# A helical minibinder against a bacterial transcriptional regulator

A lysine stood out in the modelled binding site of the target, a bacterial transcriptional regulator. It lay between a largely hydrophobic helical face and a patch of nonpolar strand residues, and both helices of an 80-residue minibinder ran along this site.

Target sequence: MKTYIINSNCIYNEGKYELRTVSNSQVIKMTAMRAKCLSFIIENAHLEIIERQKITTALWGSRSHYVNDANLTQILYLIRRDLKALGINDLFITIPRQGLKVNSDITIIATDSETKGRKKQIVRQTIAALTTVFSVTLGSLMYLHIH

Starting binder: SDGVIAIFKANVRTLKYLKRKLQKMVKEYRIELKEFEHIGDKEKAKENREMIAENETLIRIAEIMIAALEARIAALEAQQ

Folding the sequences together gives this model.
Amino acid sequence: MKTYIINSNCIYNEGKYELRTVSNSQVIKMTAMRAKCLSFIIENAHLEIIERQKITTALWGSRSHYVNDANLTQILYLIRRDLKALGINDLFITIPRQGLKVNSDITIIATDSETKGRKKQIVRQTIAALTTVFSVTLGSLMYLHIH
Amino acid sequence: SDGVIAIFKANVRTLKYLKRKLQKMVKEYRIELKEFEHIGDKEKAKENREMIAENETLIRIAEIMIAALEARIAALEAQQ
């Protein structure tokens, strides 16, 4: 479950299917399919081109062969509309017959819940190690003092 | 004894490793903090400040323990 900060002014909450302004002046709820599409585009923003077929496969799986381009075009239009309403123009552009290109001038920062969990684990491991090192050190010093 | 010296040296290596990991995490939290302050997210900025403070406290404790162990190792080696 991730939250994305887009262009420093929009917050996309993947788990809630929600776009909001940083000011909290505006909140837009998306359908699950629209959110899934947006997440796929963000996750693949490093690619030069995101192929339309990869998007349709990600959204519809084996049914992607039966889904016409109008369905994806409608989803992309709605995503653009929602982002524009929150002040984000041109997160991605359509490259005819190839796919989508994500605008490299727009910053996307993920707050990764798995990364936070790993950092918390490192902190817990450090506390445990400090405790163990302290106990072993005292035990070794007591051993030396007695013997 | 050589056994105690070896134990203390292993503990120093472990503490130095954990200290380096914590220092890297603090650098990452500071980058995030700058972004949260820029966008005005006071709650997440506060969370990052708290994580930085906690990690810096653990770093200071590790530094104290490393210095104490290294001093004790040196004293034990001088007795040989």

All structures and outcomes came from comparing computed predictions, not from measurement. At the start, that lysine, target Lys119, formed salt bridges with binder Glu28 and Glu32. Each round made one or more replacements in the template, the best binder up to that point, and was judged against it.

## The ends of the interface

Round 1 changed Leu76 to Pro late in the binder's second helix, where the leucine rested against target Leu144. Predicted affinity held roughly steady, and the template was kept. The proline made no lasting contact, suggesting that this peripheral packing contributed little.

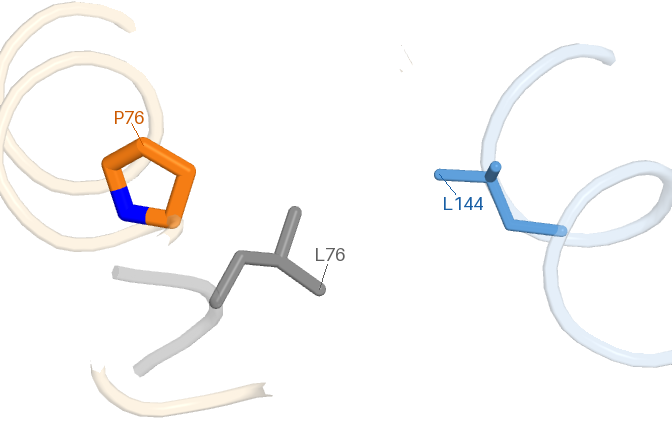
Leu76 to Pro beside target Leu144, with the old side chain gray, the new one orange and the target blue. In every panel, a dashed line is a polar contact in that particular model; some don't hold up in repeat predictions, and the text doesn't count them.

Round 2 changed Met25 to Asn and His38 to Arg in the first helix. The methionine had lain against target Lys119 and Ile122, and the histidine against Ser8 in a target loop. In the prediction, the pair boosted binding greatly, and it entered the template. Asn25 only grazed target Ile122, while Arg38 added a hydrogen bond to the Ser8 backbone. Arginine's reach may have helped anchor this end, but neither replacement was tested alone.

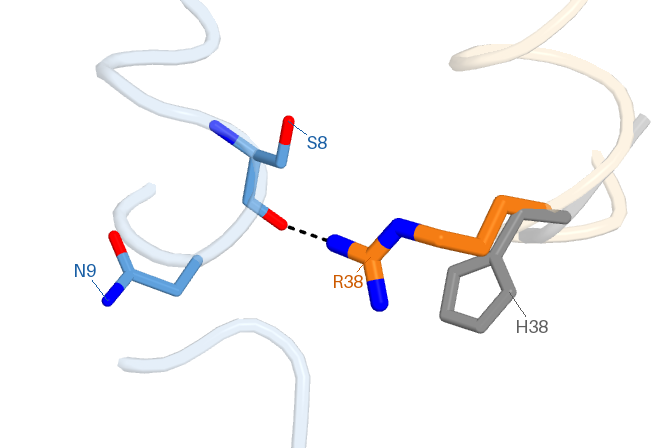
His38 to Arg near target Ser8 and Asn9, with the old binder laid onto the new pose.

Round 3 combined Phe36 to Trp, Arg38 to Ser and Arg72 to Tyr. On the target, Phe36 had covered Ile5, Ile109 and Thr111, Arg38 had held Ser8, and Arg72 had met Leu141. With these introduced, modelled binding weakened, and the set was dropped. Tyr72 kept its partner, but Trp36 lost target Ile109 and Ser38 had no stable contact. Either loss could have contributed.

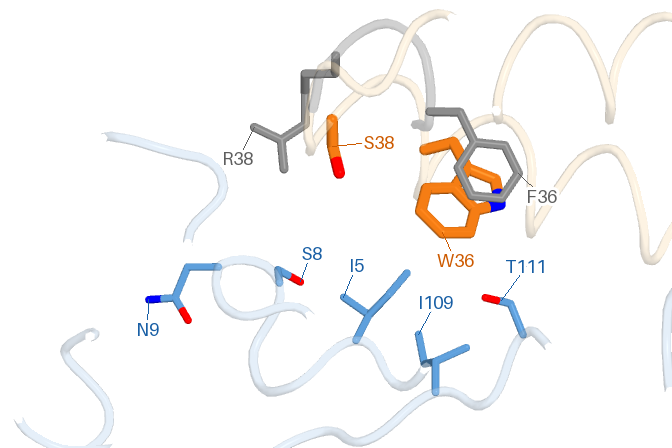
Phe36 to Trp and Arg38 to Ser among target Ile5, Ser8, Asn9, Ile109 and Thr111.

## Along the target helix

Round 4 changed Asn55 to Asp at a second-helix position that brushed target Val123. The complex was predicted to form about as readily, so the template stood. Although the pose shifted, the aspartate still only skimmed Val123, probably leaving its charge mostly exposed to water.

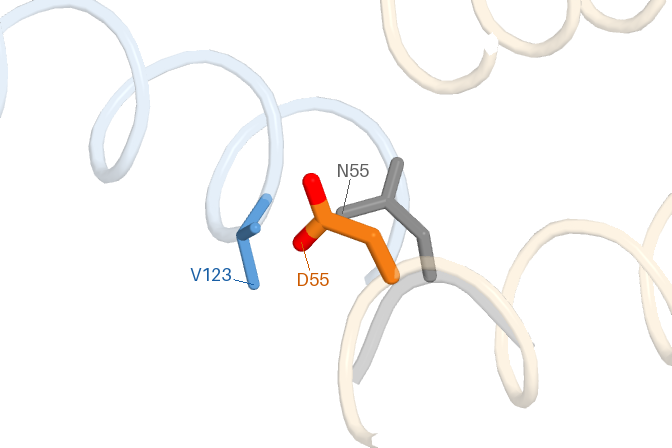
Asn55 to Asp beside target Val123.

Round 5 changed Met65 to Leu, where the second helix pressed against target Val133 and Phe134. Computed affinity declined, and methionine was retained. The leucine scarcely reached Phe134. Both side chains are hydrophobic, so methionine's length and flexibility were the likely advantage.

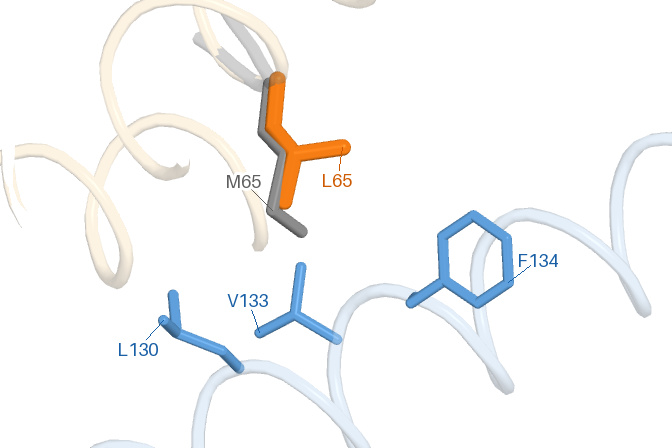
Met65 to Leu facing target Leu130, Val133 and Phe134.

Round 6 combined Phe8 to Leu, Arg38 to Ser and Leu69 to Tyr. Phe8 had spanned target Thr137, Ser140 and Leu141, Arg38 had bonded to target Ser8, and Leu69 had touched Thr137. This binder underperformed the template in predicted binding and was set aside. Tyr69 reached target Val133 and hydrogen-bonded to Thr137, but Leu8 kept only Thr137, and Ser38 hardly met the target loop. The two smaller side chains may have cost more than the tyrosine supplied.

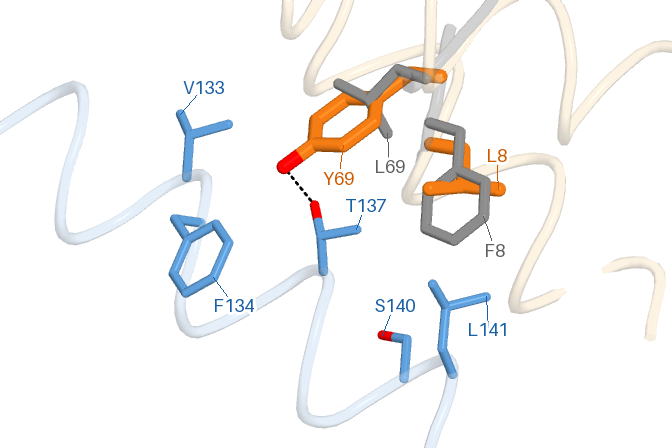
Leu69 to Tyr and Phe8 to Leu along target Val133, Phe134, Thr137, Ser140 and Leu141.

## The lysines and the strand patch

Round 7 changed Arg38 to Tyr, at the hydrogen bond to target Ser8, and Met51 to Glu, where the second helix leaned on target Lys119 and Lys120. Expected affinity stayed about level, and neither was adopted. Tyr38 lay against target Ser8 and Val22, and Glu51 formed a salt bridge with Lys120. The new interactions may simply have offset the old.

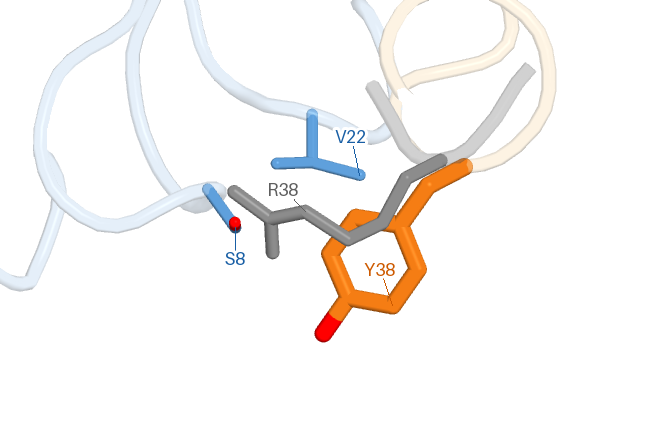
Arg38 to Tyr near target Ser8 and Val22, with the old binder laid onto the new pose.

Round 8 changed Tyr29 to Asp in the first helix, where the ring had flanked target Lys119. The replacement appeared neutral in the prediction and was not kept. Asp29 formed a salt bridge with that lysine, so charge pairing seemed able to stand in for aromatic packing.

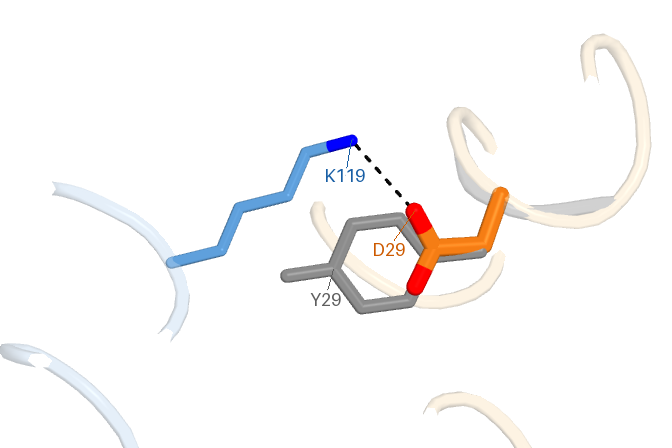
Tyr29 to Asp beside target Lys119, with the old binder laid onto the new pose.

Round 9 combined Asn11 to Asp, Glu35 to Ile and Arg72 to Leu. Asn11 had touched target Val133 and hydrogen-bonded to Thr137, Glu35 had touched target Ile109 and hydrogen-bonded to Ser8, and Arg72 had met target Leu141. Modelled binding stayed about the same, leaving the template unchanged. Both hydrogen bonds disappeared, Ile35 settled against target Ile5 and Val22, and Leu72 kept Leu141. Gains and losses may have cancelled.

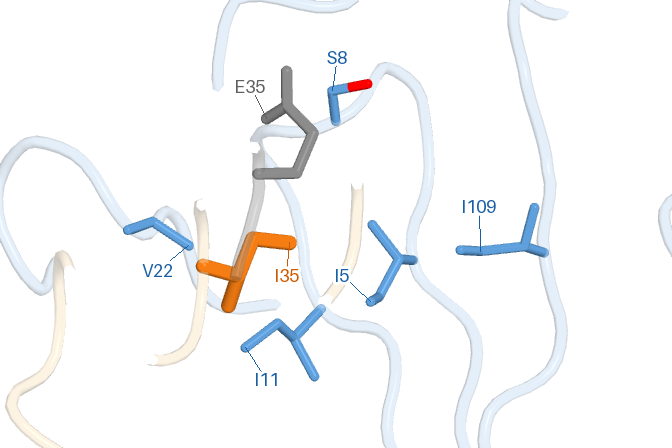
Glu35 to Ile among target Ile5, Ser8, Ile11, Val22 and Ile109.

Round 10 changed only Glu35 to Val, at the same first-helix contact with target Ser8 and Ile109. The complex was predicted to form more readily, and this variant became the template. Valine nestled among target Ile5, Ser8, Ile11 and Val22, a mostly nonpolar patch that probably suited it better than a carboxylate. The earlier isoleucine may have fitted less well, or had its benefit masked by the accompanying replacements.

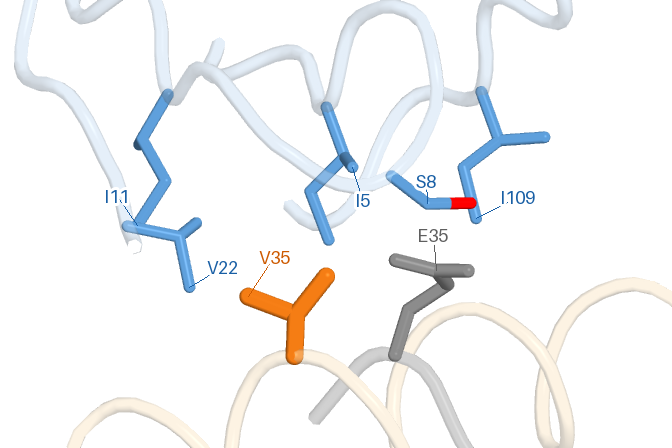
Glu35 to Val among target Ile5, Ser8, Ile11, Val22 and Ile109.

## The middle of the target helix and its flanks

Round 11 changed Leu15 to Phe and Leu69 to Val. Leu15 had sat against target Leu130 and Val133, while Leu69 now only brushed target Val133 and Thr137. Computed affinity held about steady, and the template stayed. Phe15 added target Ala129 and Val69 had no lasting contact. Binder Val4 and Phe8 also lost packing, which perhaps balanced the ring's wider coverage.

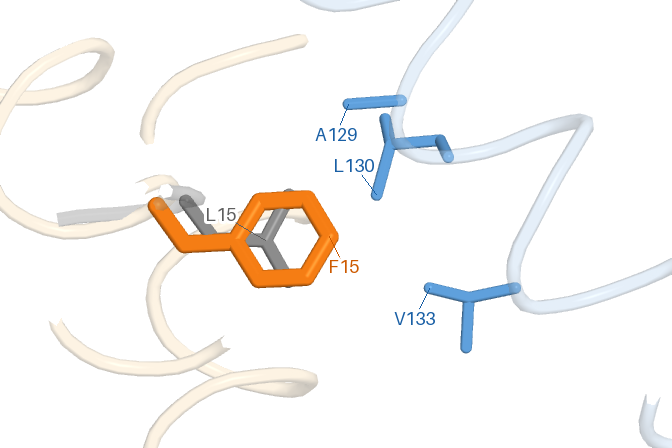
Leu15 to Phe facing target Ala129, Leu130 and Val133.

Round 12 combined Leu18 to Pro, Leu58 to Tyr and Leu69 to Thr. Leu18 had met target Gln125, Leu58 had covered target Val123, Thr126 and Ile127, and Leu69 had made only glancing contact. This binder was predicted to outbind the template and succeeded it. Pro18 rested on Thr126, Tyr58 kept Val123 and Ile127, and Thr69 had no steady partner. Elsewhere, binder Asn11 regained a hydrogen bond to target Thr137. Proline usually bends or destabilizes a helix and might have adjusted the fit here, but the credit could not be assigned to any one replacement.

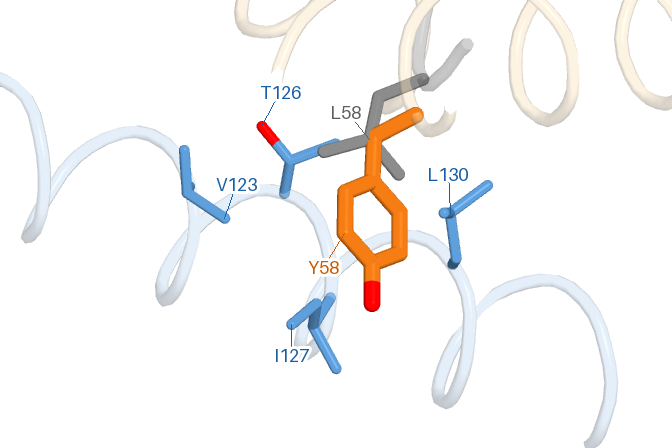
Leu58 to Tyr facing target Val123, Thr126, Ile127 and Leu130.

Round 13 changed Tyr29 to Trp, again where the tyrosine flanked target Lys119. Predicted affinity fell sharply, and tyrosine was retained. The tryptophan kept Lys119 and added target Val123, yet distant binder residues Val4, Phe8 and Asn11 lost contacts. Since the small aspartate had been tolerated on an earlier template, the bulkier ring may have levered the first helix out of place.

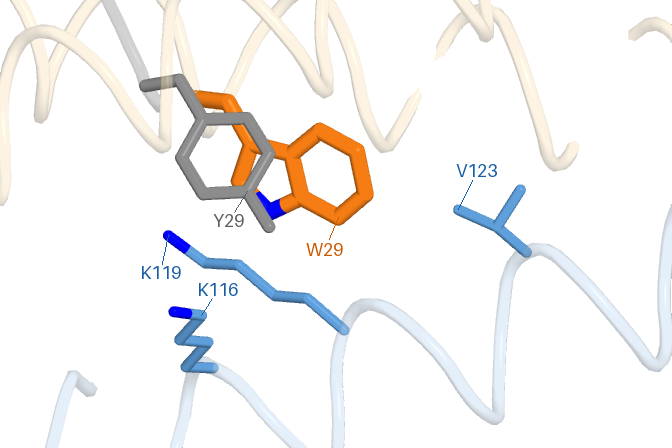
Tyr29 to Trp near target Lys116, Lys119 and Val123.

Round 14 changed Pro18 to Lys, where the first helix met target Thr126. The replacement appeared to compromise modelled binding and was dropped. Lys18 kept Thr126 and hydrogen-bonded to target Gln125, but binder Val4 lost target Tyr143 and Leu144, and binder Phe8 lost Thr137. The proline may therefore have helped position the start of that helix.

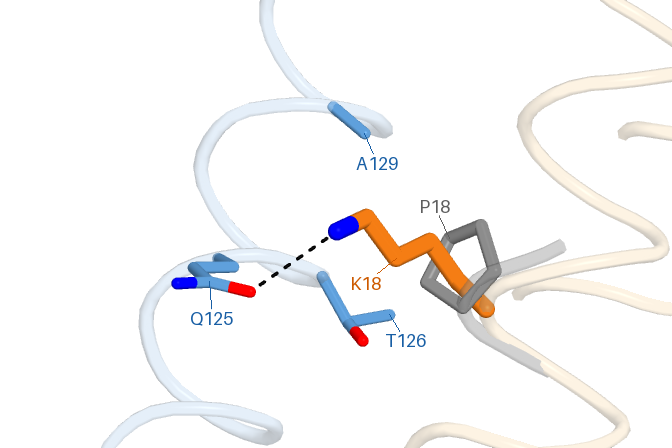
Pro18 to Lys near target Gln125, Thr126 and Ala129.

Round 15 changed Asn11 to Lys and Glu28 to Tyr in the first helix. Asn11 had engaged target Val133 and Thr137, while Glu28 had touched target Ile109 and paired with Lys119. The complex was predicted to form far less readily, and the template stood. The pose shifted, Lys11 touched Thr137 without the hydrogen bond, and Tyr28 kept only Ile109. The lost salt bridge was a plausible cause, although it had also vanished in the favorable second round, and the new lysine could equally have been responsible.

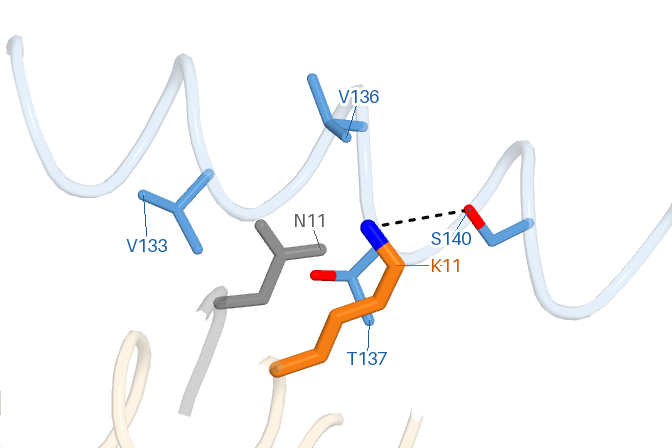
Asn11 to Lys near target Val133, Val136, Thr137 and Ser140.

Round 16 changed Tyr58 to Ile in the second helix, opposite target Val123 and Ile127. This binder roughly matched the template in predicted affinity, so tyrosine stayed. Isoleucine kept both partners and added target Thr126, suggesting that the position needed hydrophobic bulk but no ring.

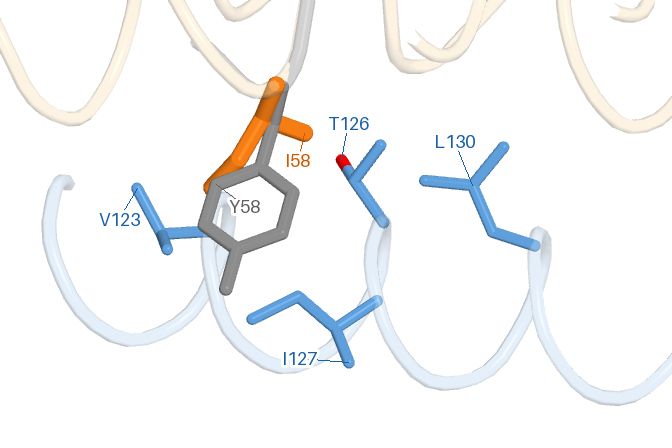
Tyr58 to Ile facing target Val123, Thr126, Ile127 and Leu130.

## The whole interface

The best design came from round 12 and carried Leu18 to Pro, Met25 to Asn, Glu35 to Val, His38 to Arg, Leu58 to Tyr and Leu69 to Thr. It ranked far above the start in predicted binding, with a confidently modelled interface.

Final binder: SDGVIAIFKANVRTLKYPKRKLQKNVKEYRIELKVFERIGDKEKAKENREMIAENETYIRIAEIMIAATEARIAALEAQQ

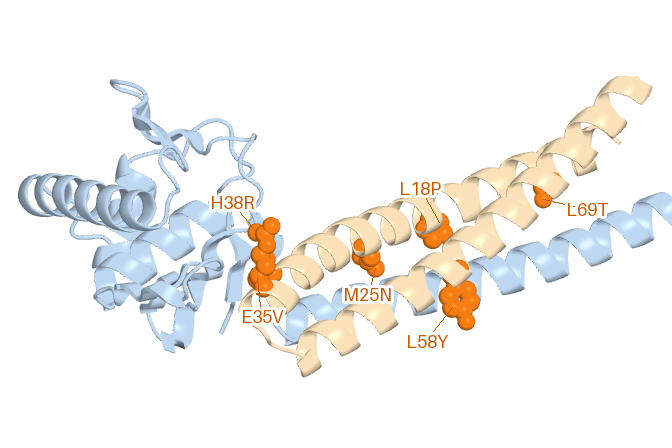
The final complex, with the target pale blue, the binder pale orange and side chains that differ from the start as orange spheres.

Along the target helix, the predictions favored an extended hydrophobic face built from binder Phe8, Leu15, Leu22, a long methionine at 65 and either tyrosine or isoleucine at 58. Proline was preferred to lysine at 18, while Leu76 seemed dispensable. At the target's strand patch, they favored a compact, nonpolar valine at binder position 35 and a long side chain, arginine or perhaps tyrosine, at 38. Around target Lys119, the preferred design offered acidic Glu28 and Glu32, with Asn25 hydrogen-bonded to the lysine's backbone.

The predictions argued against tryptophan at binder position 29 and the shorter leucine at 65. From combined replacements only, they also cautioned against serine at 38, shrinking Phe8, and pairing lysine at 11 with tyrosine at 28. Overall, they favored side chains that fitted locally while leaving the rest of the first helix seated on the target.